User: What surface does this antibody Fv cover on its target, an ArpU family phage transcriptional regulator from Pediococcus?

Target: MDVMTLPKLNEKATGNQVKDFFRREYPRIARLAGKNPTELKSTNIDDMPRAPQYGNHVEDNVIEFSNNQLEYLRVVNAIKGCSMISQQIILYDLIQGYNVGWVSAALKYSPQRYNDLKKYAMNEFADTYEYWSGEDLHVYF

Starting Fv: VH: QITLKESGPTLVKPTQTLTLTCTVSGFLLTDYAVHWIRQPPGKALEWLGVILPLGDTHYNAAFMSRLTITKDNSKNQVVLTMNNMDPVDTATYYCARTGDYSNALGYWGQGTLVTVSS VL: DIQMTQSPSSLSASVGDRVTITCKASQDILDYLAWYQQKPGKAPKLLIYDADNRYTGVPDRFSGSGYGTDFTFTISSLQPEDIATYFCQQYLYYPETFGQGTKLEIK

In silico complex, binder last:
């Protein structure tokens, strides 16, 4: 009988992929959606700028979501699907770039406890981002 | 493609103010922190301070009273200003960006030697 | 401020040798430690981040280990191009601080 082994999650390597995503990919995703990368805002119809029709004045009141705007919404929803502590860690540490000593003090955790919470937050985001986007940031042994 | 380059005077008299500009390319200052570090000849690196994507700054307390870091995001420039220069401030000055995976300093400028003497 | 103390301050070794450099932090810095290579007249180059991760493009002969206060940097087989000064750095707390450096020479 062959025993089927599930892939063993490499939490540290997964965290590194999430760090890479927020440093290299997320800022571009936000900018292509017309958003400031350092501000975390949900995208909805009311927040979307109305796209003027070129050569055809605003006769049609149709707003078209671009694929870029949908990509940004998937990131925002993935972050919002994380715990509140994880959302704060993603915002301050991964998006805004404060160092661990500063963020841990601001959130009133020891650096050791914060490091555990950050590892959890990055892996939680990998889960929620896969749900919302279909993109898999997990790394396995 | 990611570059940082320090520019400014190479000779400064004691008591004068040093102004150095770090010009960056291949990334946006709204996305990455930029640090200033100096190295006196033959000595260890000294961290001076950092400016974060939102514009918050943190300084080494040893220099805090005379050090200012500012930036212009649209010009891709980070500016170091250090007042009341002294011969002990003679050093190579670097700007550096954080790396892709951590707050370790993954990208450095070539550095500029600043000599402080009469 | 966290003091970073490197050992040894200088070192001579032959091509092919295993080289080990240590770095000691005056306080617990977890794994927020980096290793840099600096060649004469050049800016530092990041080799190892978060104590044990090789930075992009860094040859696998370079490695790091440690957690807390005691850290080790290793070159498994010294090459002629590895002549440089090597620095550790902590980046957990402001001010970020560097070790005094280890000058590595080839016999």
């Amino acid at each position: 009988m062959d025993v089927m082994t599930l892939p063993k999650l490499n939490e540290k390597a997964t965290g590194n992929q999430v760090k890479d995503f927020f440093r290299r990919e997320y800022p571009r995703i936000a900018r292509l959606a017309g958003k400031n990368p350092t501000e975390l805002k949900s995208t909805n119809i009311d927040d979307m700028p109305r796209a003027p029709q070129y050569g055809n004045h605003v006769e049609d009141n149709v707003i078209e979501f671009s694929n870029n705007q949908l990509e940004y919404l998937r990131v925002v929803n993935a972050i919002k699907g994380c715990s509140m502590i994880s959302q704060q860690i993603i915002l301050y540490d991964l998006i805004q770039g404060y160092n661990v000593g500063w963020v841990s003090a601001a959130l009133k955790y020891s650096p050791q406890r914060y490091n555990d919470l950050k590892k959890y937050a990055m892996n939680e985001f990998a889960d929620t981002y896969e749900y919302w986007s279909g993109e898999d940031l997990h790394v396995y042994f | 493609q990611i570059t940082l380059k320090e520019s400014g005077p190479t000779l400064v008299k004691p008591t004068q103010t040093l102004t150095l500009t770090c010009t960056v390319s291949g990334f946006l200052l709204t996305d990455y922190a930029v640090h200033w570090i100096r190295q006196p000849p033959g000595k260890a690196l000294e961290w001076l301070g950092v400016i974060l994507p939102l514009g918050d700054t943190h300084y080494n307390a040893a220099f805090m009273s005379r050090l200012t870091i500012t930036k212009d995001n649209s010009k891709n420039q980070v500016v170091l200003t250090m007042n009341n220069m002294d011969p002990v401030d003679t050093a190579t000055y670097y700007c550096a960006r954080t790396g892709d995976y951590s707050n370790a300093l993954g990208y450095w400028g070539q550095g500029t030697l600043v000599t402080v003497s009469s | 401020d966290i003091q970073m103390t490197q050992s040894p301050s200088s070192l001579s070794a032959s091509v092919g040798d295993r080289v080990t450099i240590t770095c000691k932090a005056s306080q617990d810095i977890l794994d927020y430690l980096a290793w840099y290579q600096q060649k004469p007249g050049k800016a530092p180059k990041l080799l190892i981040y978060d104590a044990d991760n090789r930075y992009t493009g860094v040859p696998d002969r370079f490695s790091g280990s440690g957690y807390g206060t005691d850290f080790t940097f290793t070159i498994s087989s010294l090459q002629p191009e590895d002549i440089a000064t090597y620095f550790c750095q902590q980046y957990l707390y402001y001010p970020e601080t560097f070790g005094q450096g280890t000058k590595l020479e080839i016999k």

Expert: The heavy chain covers a charged helical stretch from Asp20 to Arg31 and reaches Thr38, Gln96 and Tyr98. The light chain lies mainly over Asn99 to Gly101 and Pro111 to Asn115. Antibody residues carry H: or L:, target residues have no prefix, and numbering is sequential along each chain. All structures and effects on binding here are computed predictions, not measurements.

User: The first round puts tryptophan in place of H:Asp100, threonine in place of L:Leu30 and serine in place of L:Tyr32. Does that compromise recognition?

Expert: No, predicted recognition is about the same, so the starting design remains the template, the best so far. The tryptophan trades a salt bridge with Arg24 for packing against Arg23 and Arg24, plus a backbone hydrogen bond to Arg23. L:Ser32 loses Val100 and Asn115, while L:Thr30 hydrogen-bonds to Asn115. Gains and losses may cancel.

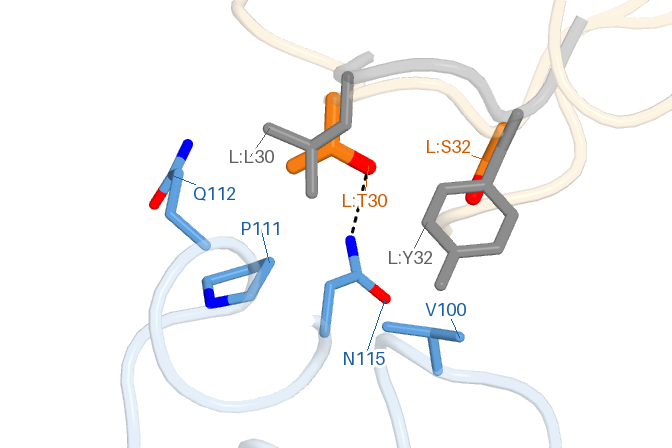
Threonine in place of L:Leu30 and serine in place of L:Tyr32, old side chains gray and new orange, with the target's Val100, Pro111, Gln112 and Asn115 in blue. In every panel, a dashed line is a polar contact in that particular model; the description keeps to bonds found in a majority of the models.

User: How is the thermodynamic favourability of binding affected by threonine in place of H:Tyr32, asparagine in place of L:Asp31 and histidine in place of L:Tyr32?

Expert: It is predicted to go down, and the template stays. H:Tyr32 rests against Arg23 and hydrogen-bonds to its backbone; the shorter threonine does neither. L:His32 keeps the Val100 contact and the bond to Asn115, and either residue at L:31 only grazes Asn115. The heavy-chain loss is a plausible cause, though it is not isolated.

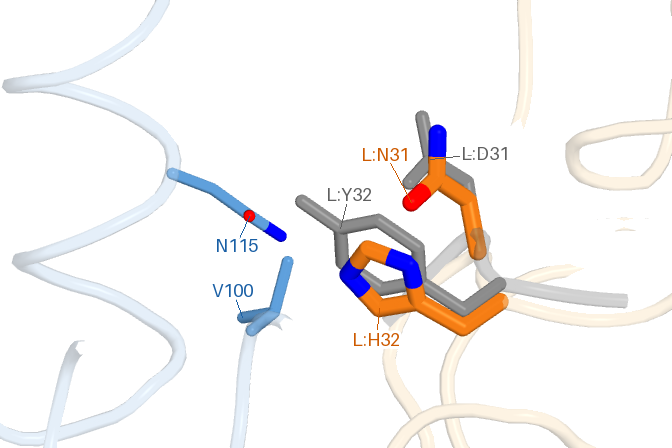
Histidine in place of L:Tyr32 and asparagine in place of L:Asp31, with Val100 and Asn115.

User: Evaluate the effect on affinity of arginine in place of H:Leu28 and asparagine in place of L:Tyr94.

Expert: Predicted affinity decreases sharply, so neither is kept. In the template, H:Leu28 lies against Arg31 and L:Tyr94 against Asn99. The variant cannot be placed reliably on the target, so its contacts are unknown. Repulsion between arginines or loss of the aromatic ring could each contribute.

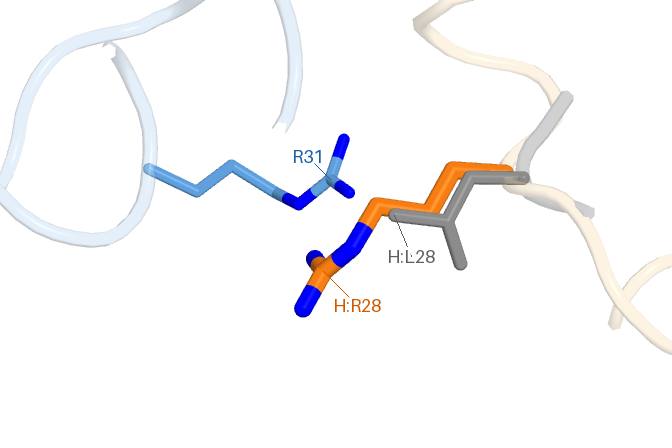
Arginine in place of H:Leu28, with Arg31.

User: Do serine in place of H:Asp100 and valine in place of L:Leu92 compromise recognition?

Expert: No, modelled recognition is essentially unaffected, and the template stands. Serine gives up the Arg24 salt bridge and makes a backbone hydrogen bond to Arg23. Valine loses Asn99 and Pro111 but keeps the Val100 packing and the backbone bond with Gly101. The salt bridge again looks dispensable.

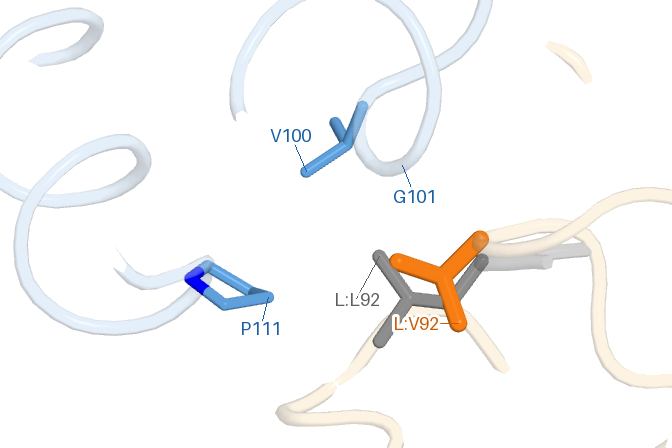
Valine in place of L:Leu92, with Val100, Gly101 and Pro111.

User: How does tyrosine in place of H:Asp100 affect the favourability of binding?

Expert: It goes up in the prediction, and this becomes the template. Tyrosine lies against Arg24 without the salt bridge. An aromatic ring can cover arginine's long, flat-ended side chain, which may suit this spot better than a charge that is costly to strip of water. The earlier tryptophan comes with other changes that could mask a similar benefit.

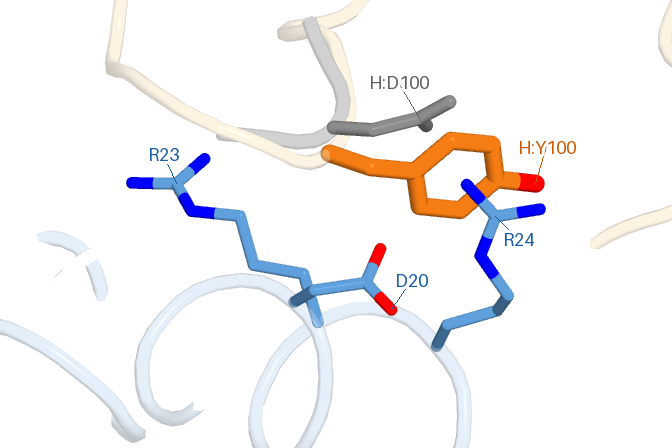
Tyrosine in place of H:Asp100, with Asp20, Arg23 and Arg24.

User: Evaluate the effect on affinity of threonine in place of L:Tyr94.

Expert: Computed affinity falls steeply, so the tyrosine stays. Its ring presses against Asn99, which threonine hardly reaches. That packing appears important, and its loss may also explain the poor result with asparagine here.

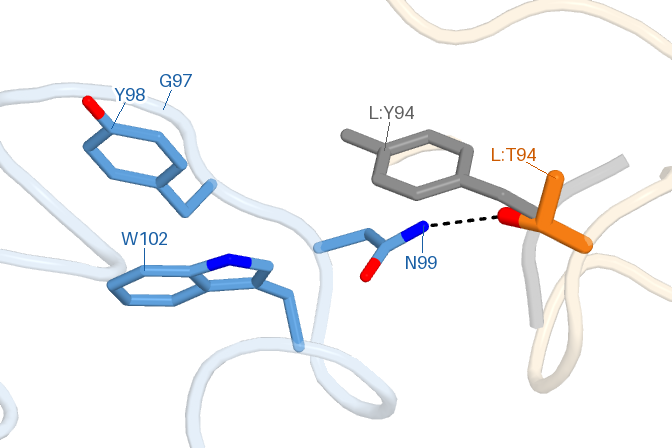
Threonine in place of L:Tyr94, with Gly97, Tyr98, Asn99 and Trp102.

User: Is recognition compromised by asparagine in place of H:Leu54 and serine in place of L:Tyr93?

Expert: No, predicted recognition improves, and both enter the template. H:Asn54 keeps Thr38, leaves Gln96 and uses its polar amide to hydrogen-bond to Tyr98. L:Ser93 gives up packing against Gly101 and Pro111. Nearby, H:Leu52 gains Gly97, H:His58 gains Tyr98 and L:Tyr94 bonds to the Asn99 backbone, while H:Pro53 loses Gln96 and L:Leu92 loses Pro111. A closer fit around the Gly97 to Asn99 loop may be responsible, but neither change can be credited alone.

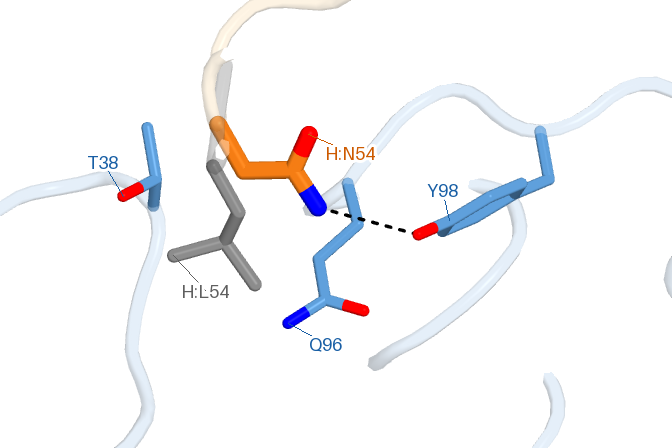
Asparagine in place of H:Leu54, with Thr38, Gln96 and Tyr98.

User: What happens to favourability with threonine in place of L:Glu96?

Expert: It is computed to go down, so glutamate is retained. Its faint contact with Asn99 disappears, as does that of H:Leu52 with Gly97. The longer side chain may support the fit around this loop, but these small differences explain little.

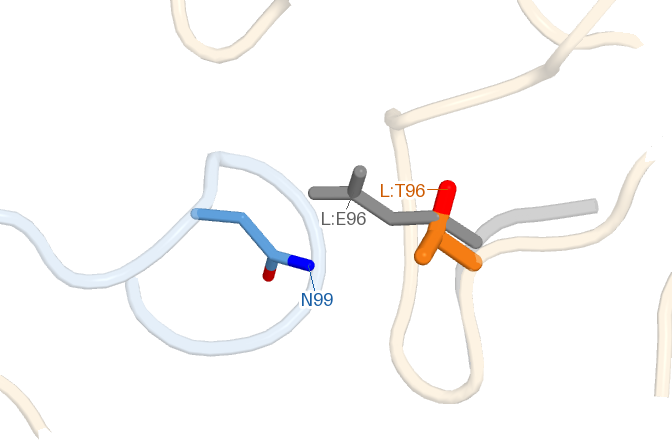
Threonine in place of L:Glu96, with Asn99.

User: Evaluate the effect on affinity of valine in place of H:Thr30.

Expert: No discernible effect is predicted, and the template is unchanged. Threonine skims Arg31, Pro37 and Thr38, whereas the similarly sized, nonpolar valine settles against Pro37. That contact apparently adds little.

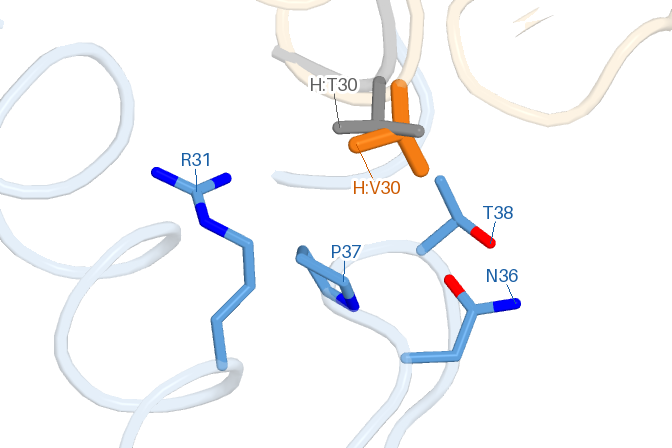
Valine in place of H:Thr30, with Arg31, Asn36, Pro37 and Thr38.

User: Does aspartate in place of H:Thr98 compromise recognition?

Expert: No, modelled recognition holds about level, and the change is not adopted. A marginal contact with Arg23 becomes a salt bridge, but H:Ser102 loses its backbone hydrogen bond to Arg23, and L:Tyr67 its bond to Gln112. The charge pair may merely offset those losses.

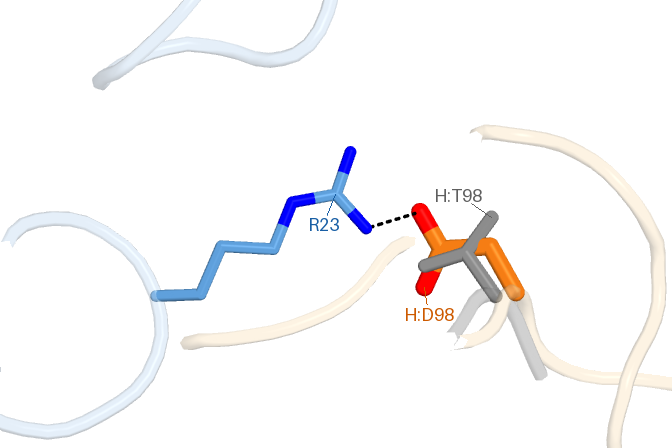
Aspartate in place of H:Thr98, with Arg23.

User: How is favourability affected by valine in place of H:Leu28 and tyrosine in place of H:Asn54?

Expert: Predicted favourability goes down, so the template stays. The shorter valine scarcely meets Arg31. Tyrosine contacts Thr38, Glu39 and Gln96 and bonds to the backbone of the first two, yet the hydrogen bond to Tyr98 goes, along with the H:His58 packing there. Holding Tyr98 may matter more than the added contacts, though this round does not separate the changes.

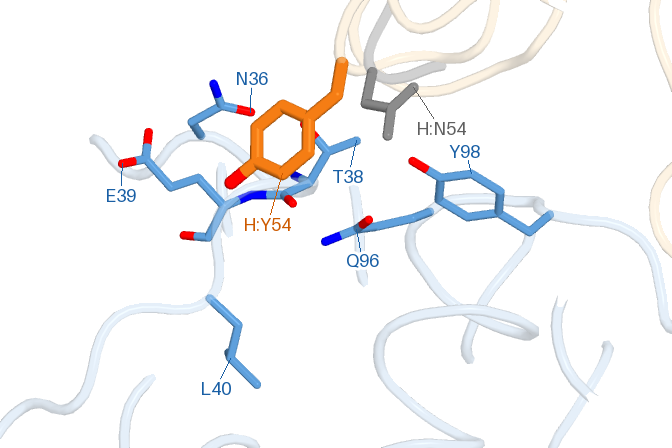
Tyrosine in place of H:Asn54, with Thr38, Glu39, Gln96 and Tyr98.

User: What does proline in place of H:Tyr101 do to affinity?

Expert: Expected affinity is about the same, leaving the template as it is. Proline loses the packing against Asn16 and Asp20 and the backbone bond to Lys19. Hydrogen bonds to Arg23 from H:Tyr32, H:Gly99 and H:Ser102 also vanish. Perhaps in compensation, H:Tyr100 packs against and bonds to Asp20, and L:Leu92 regains Pro111.

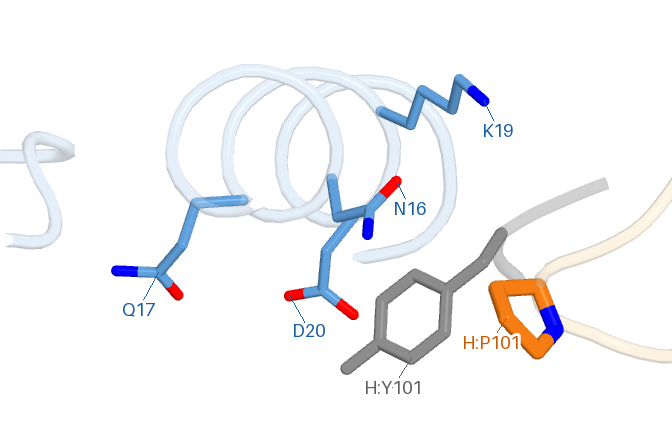
Proline in place of H:Tyr101, with Asn16, Gln17, Lys19 and Asp20.

User: Do valine in place of H:Leu28, glutamate in place of H:Gly99 and isoleucine in place of H:Tyr101 compromise recognition?

Expert: No, recognition is predicted to improve, and all three join the template. Isoleucine lies against Lys19 and Asp20, H:Tyr100 extends its packing to Arg23, and L:Glu96 hydrogen-bonds to Asn99. Valine only brushes Arg31, H:Glu99 has no lasting contact, and Arg23 loses its bonds from H:99, H:Ser102 and H:Asn103. The heavy chain's third loop may profit from trading hydrogen bonds for packing, but no single change is isolated.

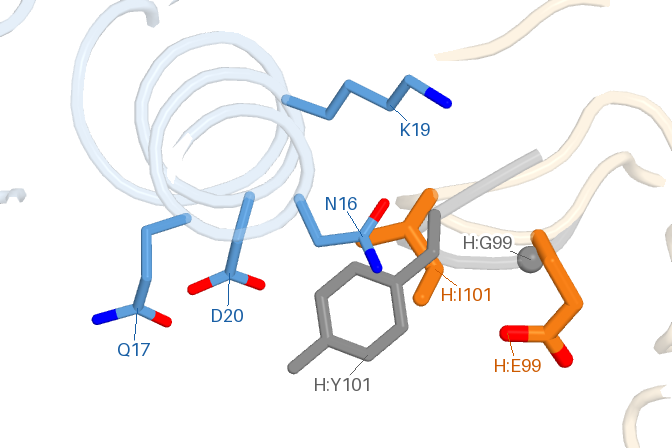
Isoleucine in place of H:Tyr101 and glutamate in place of H:Gly99, with Asn16, Gln17, Lys19 and Asp20.

User: How does favourability respond to glutamine in place of H:Asn54 and alanine in place of L:Asp28?

Expert: It is essentially unaffected in the prediction, so neither is carried forward. Glutamine preserves the Thr38 contact and the Tyr98 bond and also reaches Gln96, while alanine drops a hydrogen bond to Gln112. H:Ile101 gains Asn16, but H:Tyr100 leaves Arg23 and L:Glu96 loses its bond to Asn99. Either amide seems acceptable at H:54.

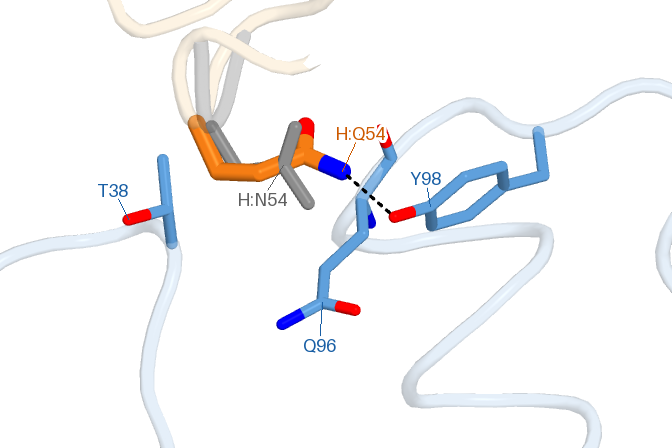
Glutamine in place of H:Asn54, with Thr38, Gln96 and Tyr98.

User: Which design is best overall?

Expert: The template from round thirteen, whose predicted binding is far better than the start's, with a confidently modelled interface. It carries H:Val28, H:Asn54, H:Glu99, H:Tyr100, H:Ile101 and L:Ser93.

Its sequence: VH: QITLKESGPTLVKPTQTLTLTCTVSGFVLTDYAVHWIRQPPGKALEWLGVILPNGDTHYNAAFMSRLTITKDNSKNQVVLTMNNMDPVDTATYYCARTEYISNALGYWGQGTLVTVSS VL: DIQMTQSPSSLSASVGDRVTITCKASQDILDYLAWYQQKPGKAPKLLIYDADNRYTGVPDRFSGSGYGTDFTFTISSLQPEDIATYFCQQYLSYPETFGQGTKLEIK

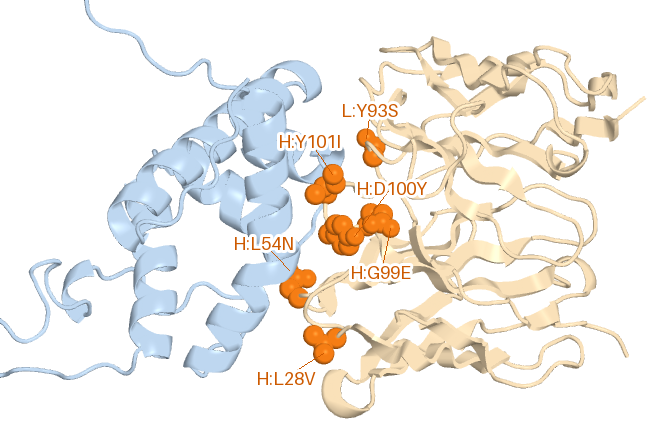
The whole final complex, target pale blue and binder pale orange, with side chains that differ from the start as orange spheres.

User: What does this target want from a binder?

Expert: The predictions most clearly favour tyrosine at L:94 against Asn99, tyrosine at H:100 against Arg23 and Arg24, and glutamate at L:96 near Asn99, each supported by a single change. With less certainty, they favour an amide at H:54 bonding to Tyr98, tyrosine at H:32 against Arg23, and isoleucine at H:101 together with its companion changes. Aliphatic side chains at L:30 and L:92 cover the patch around Val100 and Pro111, where some variation seems tolerated.

The predictions argue against small polar residues at L:94 and threonine at L:96 and, more tentatively, against arginine at H:28, threonine at H:32 and a bulky ring at H:54. They show no advantage for salt bridges to Arg23 or Arg24, favouring aromatic packing over those arginines instead.